# Side-chain requirements for a minibinder against a TusA family sulfurtransferase

The site on this target, a TusA family sulfurtransferase from Sphingosinicellaceae, poses a problem of mixed chemistry. A loop and neighbouring helices present proline, leucine, valine and phenylalanine side chains close to several arginines and an aspartate. A binder has to cover the nonpolar surface while accommodating charges of both signs.

Target sequence: MPQAENTHEKQAHRVDARGMRCPLPVLRLRRLAEEVGGGVIELLATDPAARTDVPAFCAQKGWTLESVTEQPDGATLYRVKLG

Starting design, a helical minibinder of 94 residues: SIEREITRLLRRTRREVRKGHRMKRAGASVAEIRRRFLAFQRRNNAAVRRFLEAQLGRLSEADMRRERREFWEFDFMMALNPVAAAADDAADDQ

The two are predicted to dock like this:
Amino acid sequence: MPQAENTHEKQAHRVDARGMRCPLPVLRLRRLAEEVGGGVIELLATDPAARTDVPAFCAQKGWTLESVTEQPDGATLYRVKLG
Amino acid sequence: SIEREITRLLRRTRREVRKGHRMKRAGASVAEIRRRFLAFQRRNNAAVRRFLEAQLGRLSEADMRRERREFWEFDFMMALNPVAAAADDAADDQ
Repeated sequence: MPQAENTHEKQAHRVDARGMRCPLPVLRLRRLAEEVGGGVIELLATDPAARTDVPAFCAQKGWTLESVTEQPDGATLYRVKLG
Repeated sequence: SIEREITRLLRRTRREVRKGHRMKRAGASVAEIRRRFLAFQRRNNAAVRRFLEAQLGRLSEADMRRERREFWEFDFMMALNPVAAAADDAADDQ
């Protein structure tokens, strides 16, 4: 049926920052957030320092860190709600 | 080695952010903190270029300027808005 709006669960925008040393993962998150202006961004990162930097950055921006999930490949997925 | 050089750079930048936090708590103006940060940036721009090249590969000069600008903007923003978690990393920087 063509009536279904294909807005399936506000699919998160994703940033792949695996292999990047901090602060690069947060900079990629910031850059995408400025481009999309709202919604959810999922950031993939491997640098352990992101476990500190991402929450701190979200607190400064007033964004919600909804989840932090370990991935099978050893990366960490940070799900961030803008606004 | 490039890896050791990067580790030292990143430690220096975190220390500079913590100094910014301390200056702000002690009543320093934003202008005074910015002046200190700009001097730090000038001393470390070459090291940041090498860090960015190691992480991202060879970049055009325009892309390198964007990456460095964003790097320094983030550092300065963090220096003005201290976060408790950043202070916890200071213990190992003797």

All structures and binding effects described here are computed, and none is measured.

In the starting model, the binder's third helix lays Phe71 against target Pro23, and Phe74 against target Pro23, Val26, Leu27 and Phe57. Its Glu67, Glu70 and Glu73 face the target's Arg28, Arg30 and Arg31. From the first helix, binder Leu10 rests on target Arg21 and binder Arg14 pairs with target Asp53.

Each mutant carries a single binder edit and is compared with the running best, initially the starting design.

## Asp75Met

Asp75Met improves predicted binding. The original aspartate, in the third helix, makes no steady contact with the target, whereas methionine packs against target Pro23. A flexible, nonpolar side chain probably suits the proline ring better than a short carboxylate, which is costly to shield from water. This mutant becomes the running best.

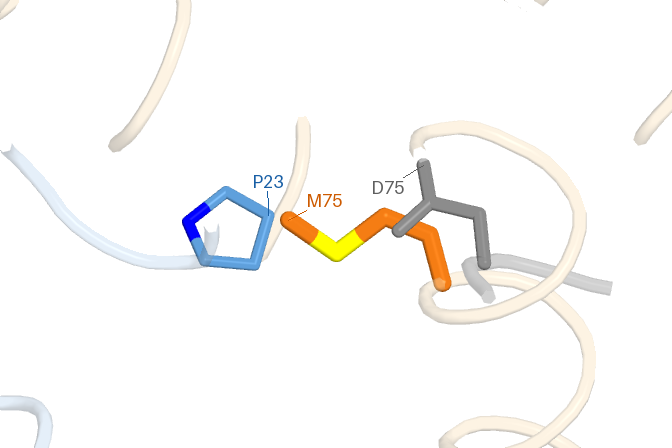
Asp75Met beside target Pro23, with the old side chain in gray, the new one in orange and target residues in blue. Each close-up shows one of several predicted models, with close polar atoms joined by dashes; the text counts only contacts that most of the models share.

## Val83Glu

Val83Glu is predicted to be neutral. In the running best, this fourth-helix valine rests on target Ala59. Glutamate only grazes that residue, and binder Asn81 loses its contact with target Gln60. These contacts appear to contribute little, and valine stays.

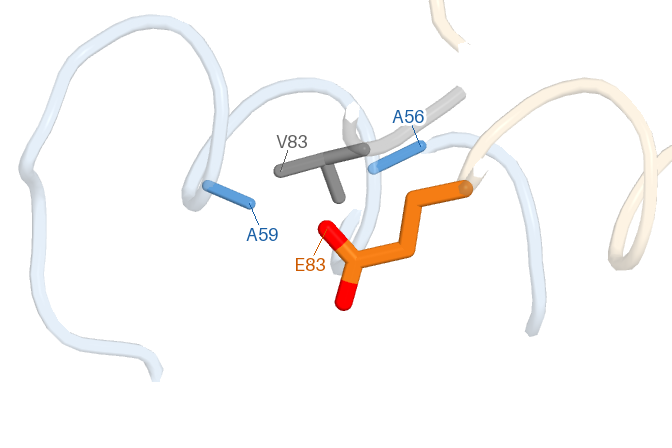
Val83Glu with target Ala56 and Ala59.

## Ala84Pro

Ala84Pro leaves predicted binding unchanged. The alanine, also in the fourth helix, just brushes target Ala56, and proline makes no lasting contact. Although proline restricts the backbone, there is little interface to lose here. The edit is not kept.

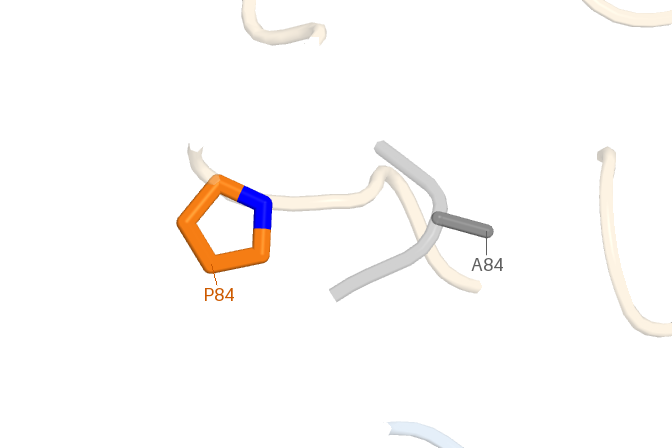
Ala84Pro, with the old binder laid onto the new pose and no target residue close enough to be drawn.

## Arg14Glu

Arg14Glu reduces predicted binding. The arginine forms a salt bridge from the first helix to target Asp53, while glutamate finds no steady partner. The contact between binder Asn81 and target Gln60 also disappears. Loss of the charge pair is the likely cause, since a carboxylate cannot complement aspartate. Arginine is retained.

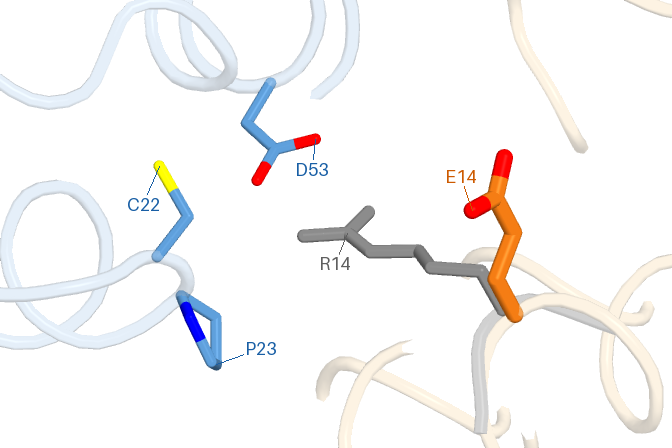
Arg14Glu with target Cys22, Pro23 and Asp53.

## Thr13Val

Thr13Val is predicted to be tolerated. Neither side chain at this first-helix position engages the target, so exchanging a hydroxyl for a methyl group offers no evident gain. The running best keeps threonine.

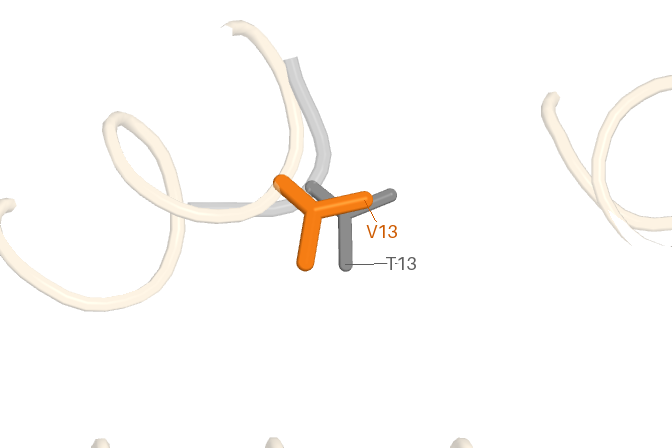
Thr13Val, with no target residue near enough to be shown.

## Arg14Phe

Arg14Phe is predicted to be severely damaging. The salt bridge to target Asp53 is again lost, and the ring makes no steady contact in its place.

Contacts also shift elsewhere. Binder Met77, Met78 and Asn81 lose target Phe57, Ala56 and Gln60, respectively. Binder Leu56 gains target Met20 and Arg28, and binder Val83 gains target Ala56. This pattern suggests a change of pose, which may explain why the penalty exceeds that of glutamate. Both replacements point to a need for positive charge here, and Arg14 stays.

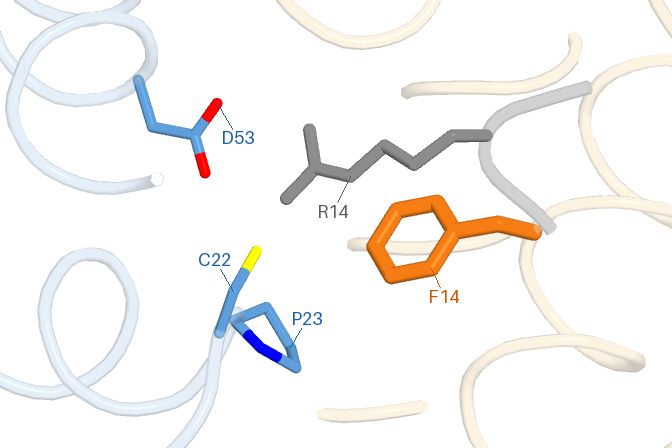
Arg14Phe with target Cys22, Pro23 and Asp53.

## Val83Trp

With Val83Trp, predicted binding is unchanged. Tryptophan lies against target Ala56, where valine touches Ala59, and binder Asn81 separates from target Gln60. Since both a large ring and a charged side chain are accepted, position 83 seems to be a permissive edge of the interface. Valine is kept.

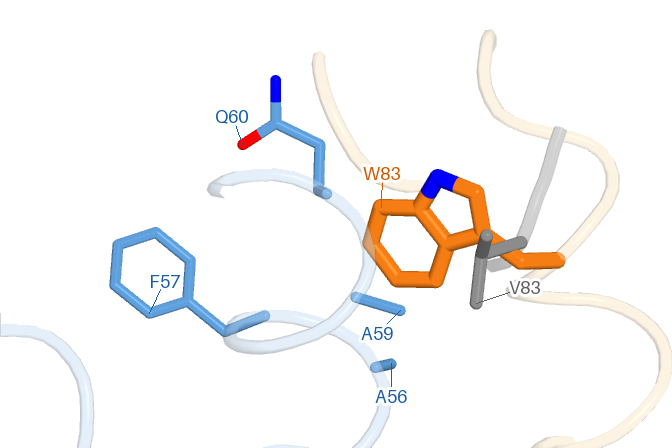
Val83Trp with target Ala56, Phe57, Ala59 and Gln60.

## Leu10Phe

Leu10Phe underperforms in silico by a wide margin. Leucine packs on target Arg21, but phenylalanine settles on target Cys22 and Pro23, and binder Ile6 takes up the Arg21 contact. The salt bridge between binder Arg14 and target Asp53 is lost.

The larger ring plausibly displaces the first helix relative to the target loop. New nonpolar contacts can therefore come at the expense of a charge pair nearby. The edit is discarded.

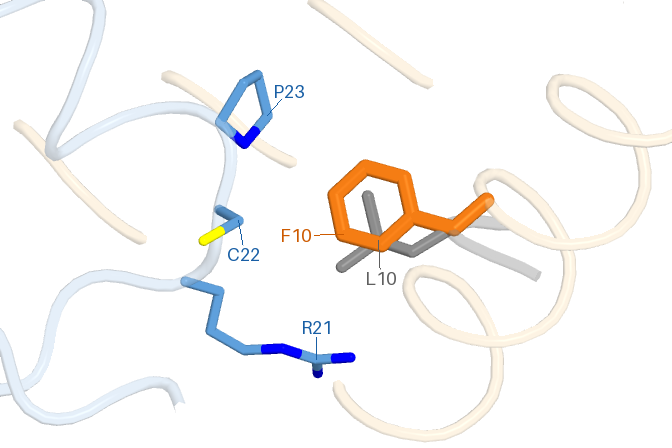
Leu10Phe with target Arg21, Cys22 and Pro23.

## Phe74Tyr

Phe74Tyr is predicted to be neutral. Tyrosine preserves the packing on target Pro23, Val26, Leu27 and Phe57, but not the contact that phenylalanine makes with target Asp53 in the running best. Binder Phe51 gains a contact with target Pro23. The aromatic ring apparently still fills the nonpolar patch, with no net benefit from the hydroxyl. Phenylalanine remains.

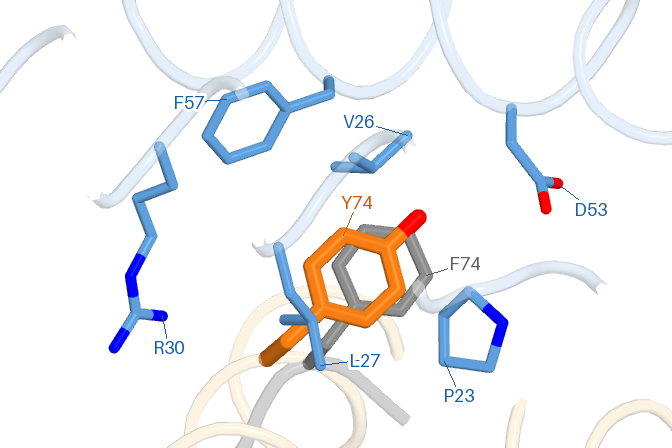
Phe74Tyr with target Pro23, Val26, Leu27, Arg30, Asp53 and Phe57.

## Asn81Ser

Asn81Ser is predicted to be beneficial. Asparagine, in the loop between the third and fourth helices, rests on target Gln60, whereas serine only skims target Ala56. Nearby, binder Val83 now packs on target Pro55 and Ala56.

Serine itself adds little contact, so the gain may be indirect, with a smaller loop residue letting the fourth helix settle against the target. This mutant, which also carries Asp75Met, becomes the running best.

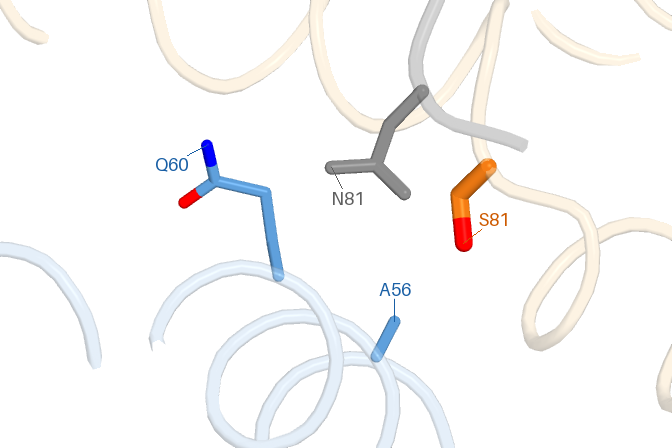
Asn81Ser with target Ala56 and Gln60.

## His21Arg

His21Arg leaves predicted binding unchanged. Neither histidine nor arginine at this position in the binder's first helix makes steady contact with the target. Binder Val83 picks up a contact with target Ala59, without apparent benefit. The edit is not carried forward.

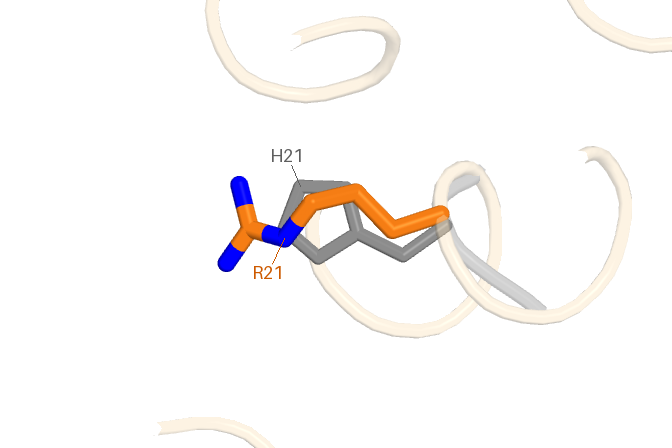
His21Arg, with no target residue close enough to appear.

## Phe74Leu

Phe74Leu is predicted to be deleterious. Leucine still reaches target Pro23, Val26, Leu27 and Phe57 but loses Asp53. Binder Phe51 gains target Pro23, and binder Val83 exchanges target Pro55 for Ala59.

Tyrosine also loses the Asp53 contact and is tolerated, so that loss alone is an unlikely explanation. More probably, a broad aromatic ring covers this patch more fully than leucine, even when both touch the same residues. Phe74 is retained.

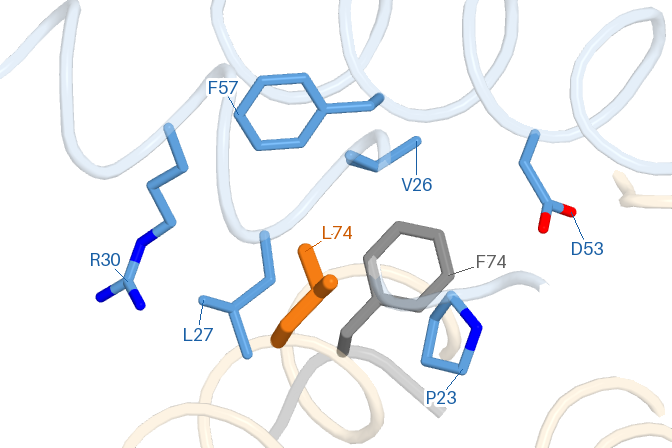
Phe74Leu with target Pro23, Val26, Leu27, Arg30, Asp53 and Phe57.

## Glu70Asp

Glu70Asp is predicted to be tolerated. The third-helix glutamate packs on target Leu27 and forms a salt bridge with target Arg31. The shorter aspartate keeps the packing but loses the bridge. Binder Glu67 also pairs with Arg31, which may make the bridge from position 70 redundant. Glutamate stays.

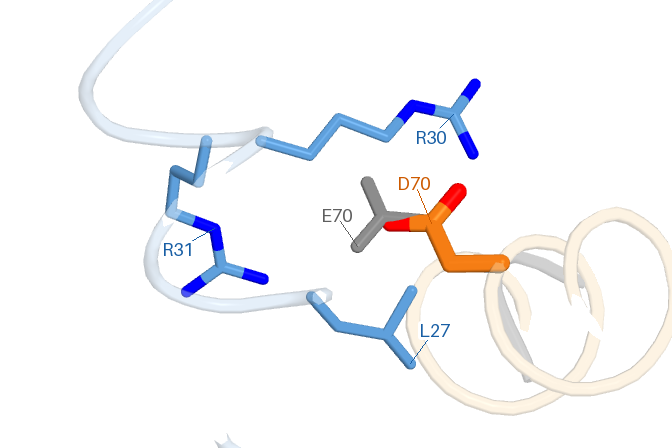
Glu70Asp with target Leu27, Arg30 and Arg31.

## Glu70Ala

For Glu70Ala, the predicted effect is neutral. Alanine still touches target Leu27 but cannot pair with target Arg31, and binder Phe51 gains a contact with target Pro23. Removing the charge altogether supports the inference that this salt bridge is dispensable. The running best stands.

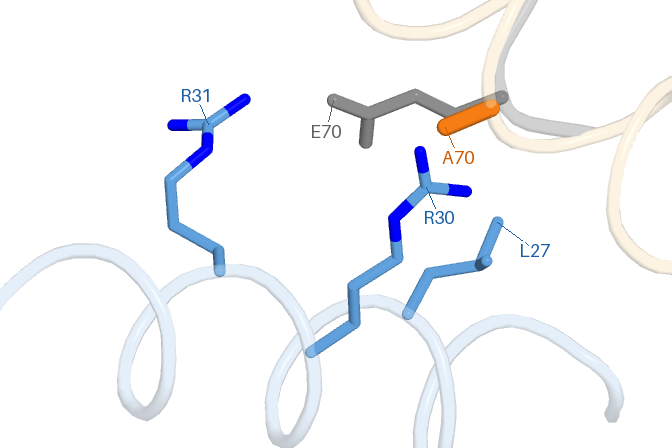
Glu70Ala with target Leu27, Arg30 and Arg31.

## Arg66Val

Arg66Val leaves predicted binding unchanged. This third-helix arginine lies against target Arg31, placing like charges close together. Valine removes the charge and makes only marginal contact with Arg31. Relief of repulsion may be offset by lost packing, or both may be small. The edit is not adopted.

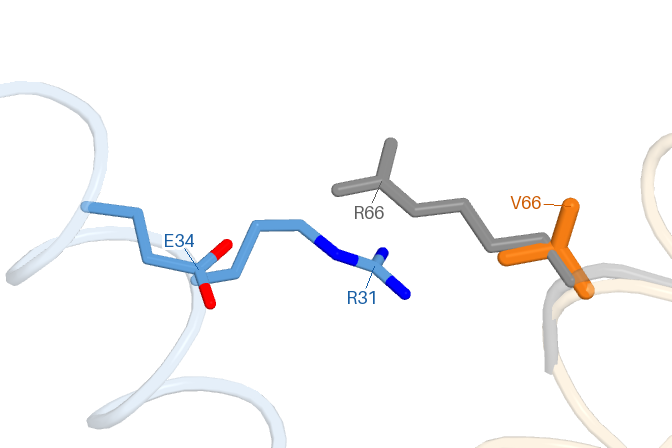
Arg66Val with target Arg31 and Glu34.

## Phe71Val

Phe71Val greatly reduces predicted binding. Phenylalanine rests on target Pro23, while valine contacts target Leu27 instead. Binder Phe51 gains a contact with Pro23, but binder Met78 loses target Asp53 and Ala56, and binder Val83 loses target Pro55.

Aromatic faces pack well against proline rings, and the small, branched valine probably cannot provide the same support. The losses further along the binder suggest that Phe71 also helps seat the third helix. It is retained.

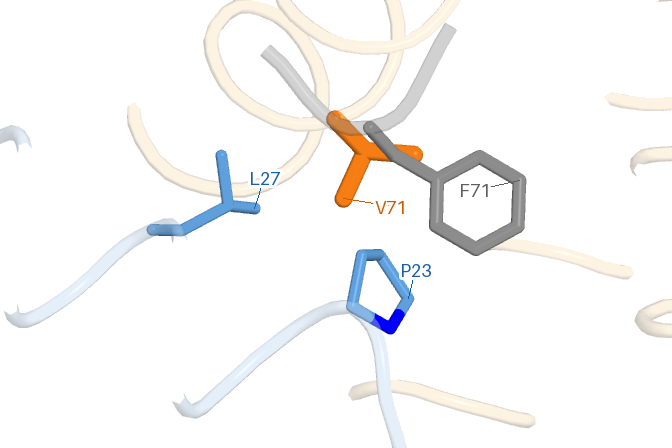
Phe71Val with target Pro23 and Leu27.

## Arg66Thr

Arg66Thr is predicted to be neutral. Threonine makes no steady target contact, removing both the packing and the close approach of like charges at target Arg31. As with valine, the result suggests that this position contributes little overall. Arginine stays.

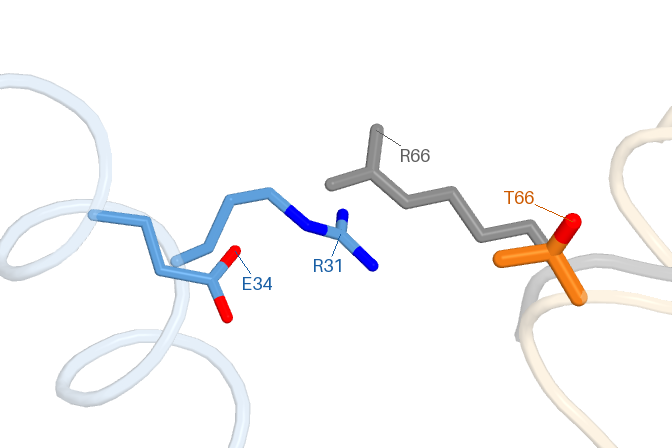
Arg66Thr with target Arg31 and Glu34.

## The final design

The overall best design combines Asp75Met and Asn81Ser. It outperforms the starting design in silico, and its interface is predicted with confidence.

Final sequence: SIEREITRLLRRTRREVRKGHRMKRAGASVAEIRRRFLAFQRRNNAAVRRFLEAQLGRLSEADMRRERREFWEFMFMMALSPVAAAADDAADDQ

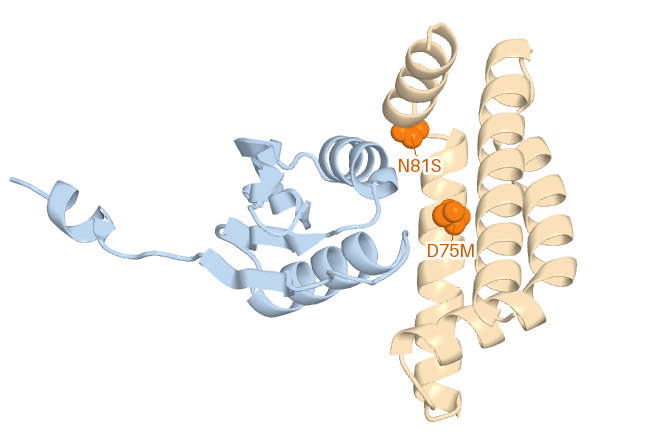
The final complex, with the target in pale blue, the binder in pale orange and the side chains that differ from the start as orange spheres.

## What the predictions favor

The predictions favor nonpolar coverage of target Pro23 and the adjoining Val26, Leu27 and Phe57. On the binder, this means phenylalanine at position 71, an aromatic ring at 74 and methionine in preference to aspartate at 75. They also favor arginine at binder position 14 opposite target Asp53, and leucine at 10 against target Arg21. Serine is preferred to asparagine at loop position 81, possibly because it improves neighbouring packing on target Pro55 and Ala56.

Other contacts in the final model are not tested by any edit. Binder Phe51 and Gln55 pack on target Arg21 and Leu24, with Gln55 also hydrogen bonding to the Arg21 backbone. Binder Glu67 and Glu73 pair with target arginines, and binder Met77 and Met78 rest on the target helix that carries Ala56 and Phe57.

Binder positions 13, 21, 66, 70, 83 and 84 accept the substitutions tried without predicted gain or loss, so a visible salt bridge or a like-charge contact does not always matter. The changes to avoid, on these predictions, are replacing the rings at 71 and 74 with smaller aliphatic side chains, removing the positive charge at 14, and placing a bulky ring at 10.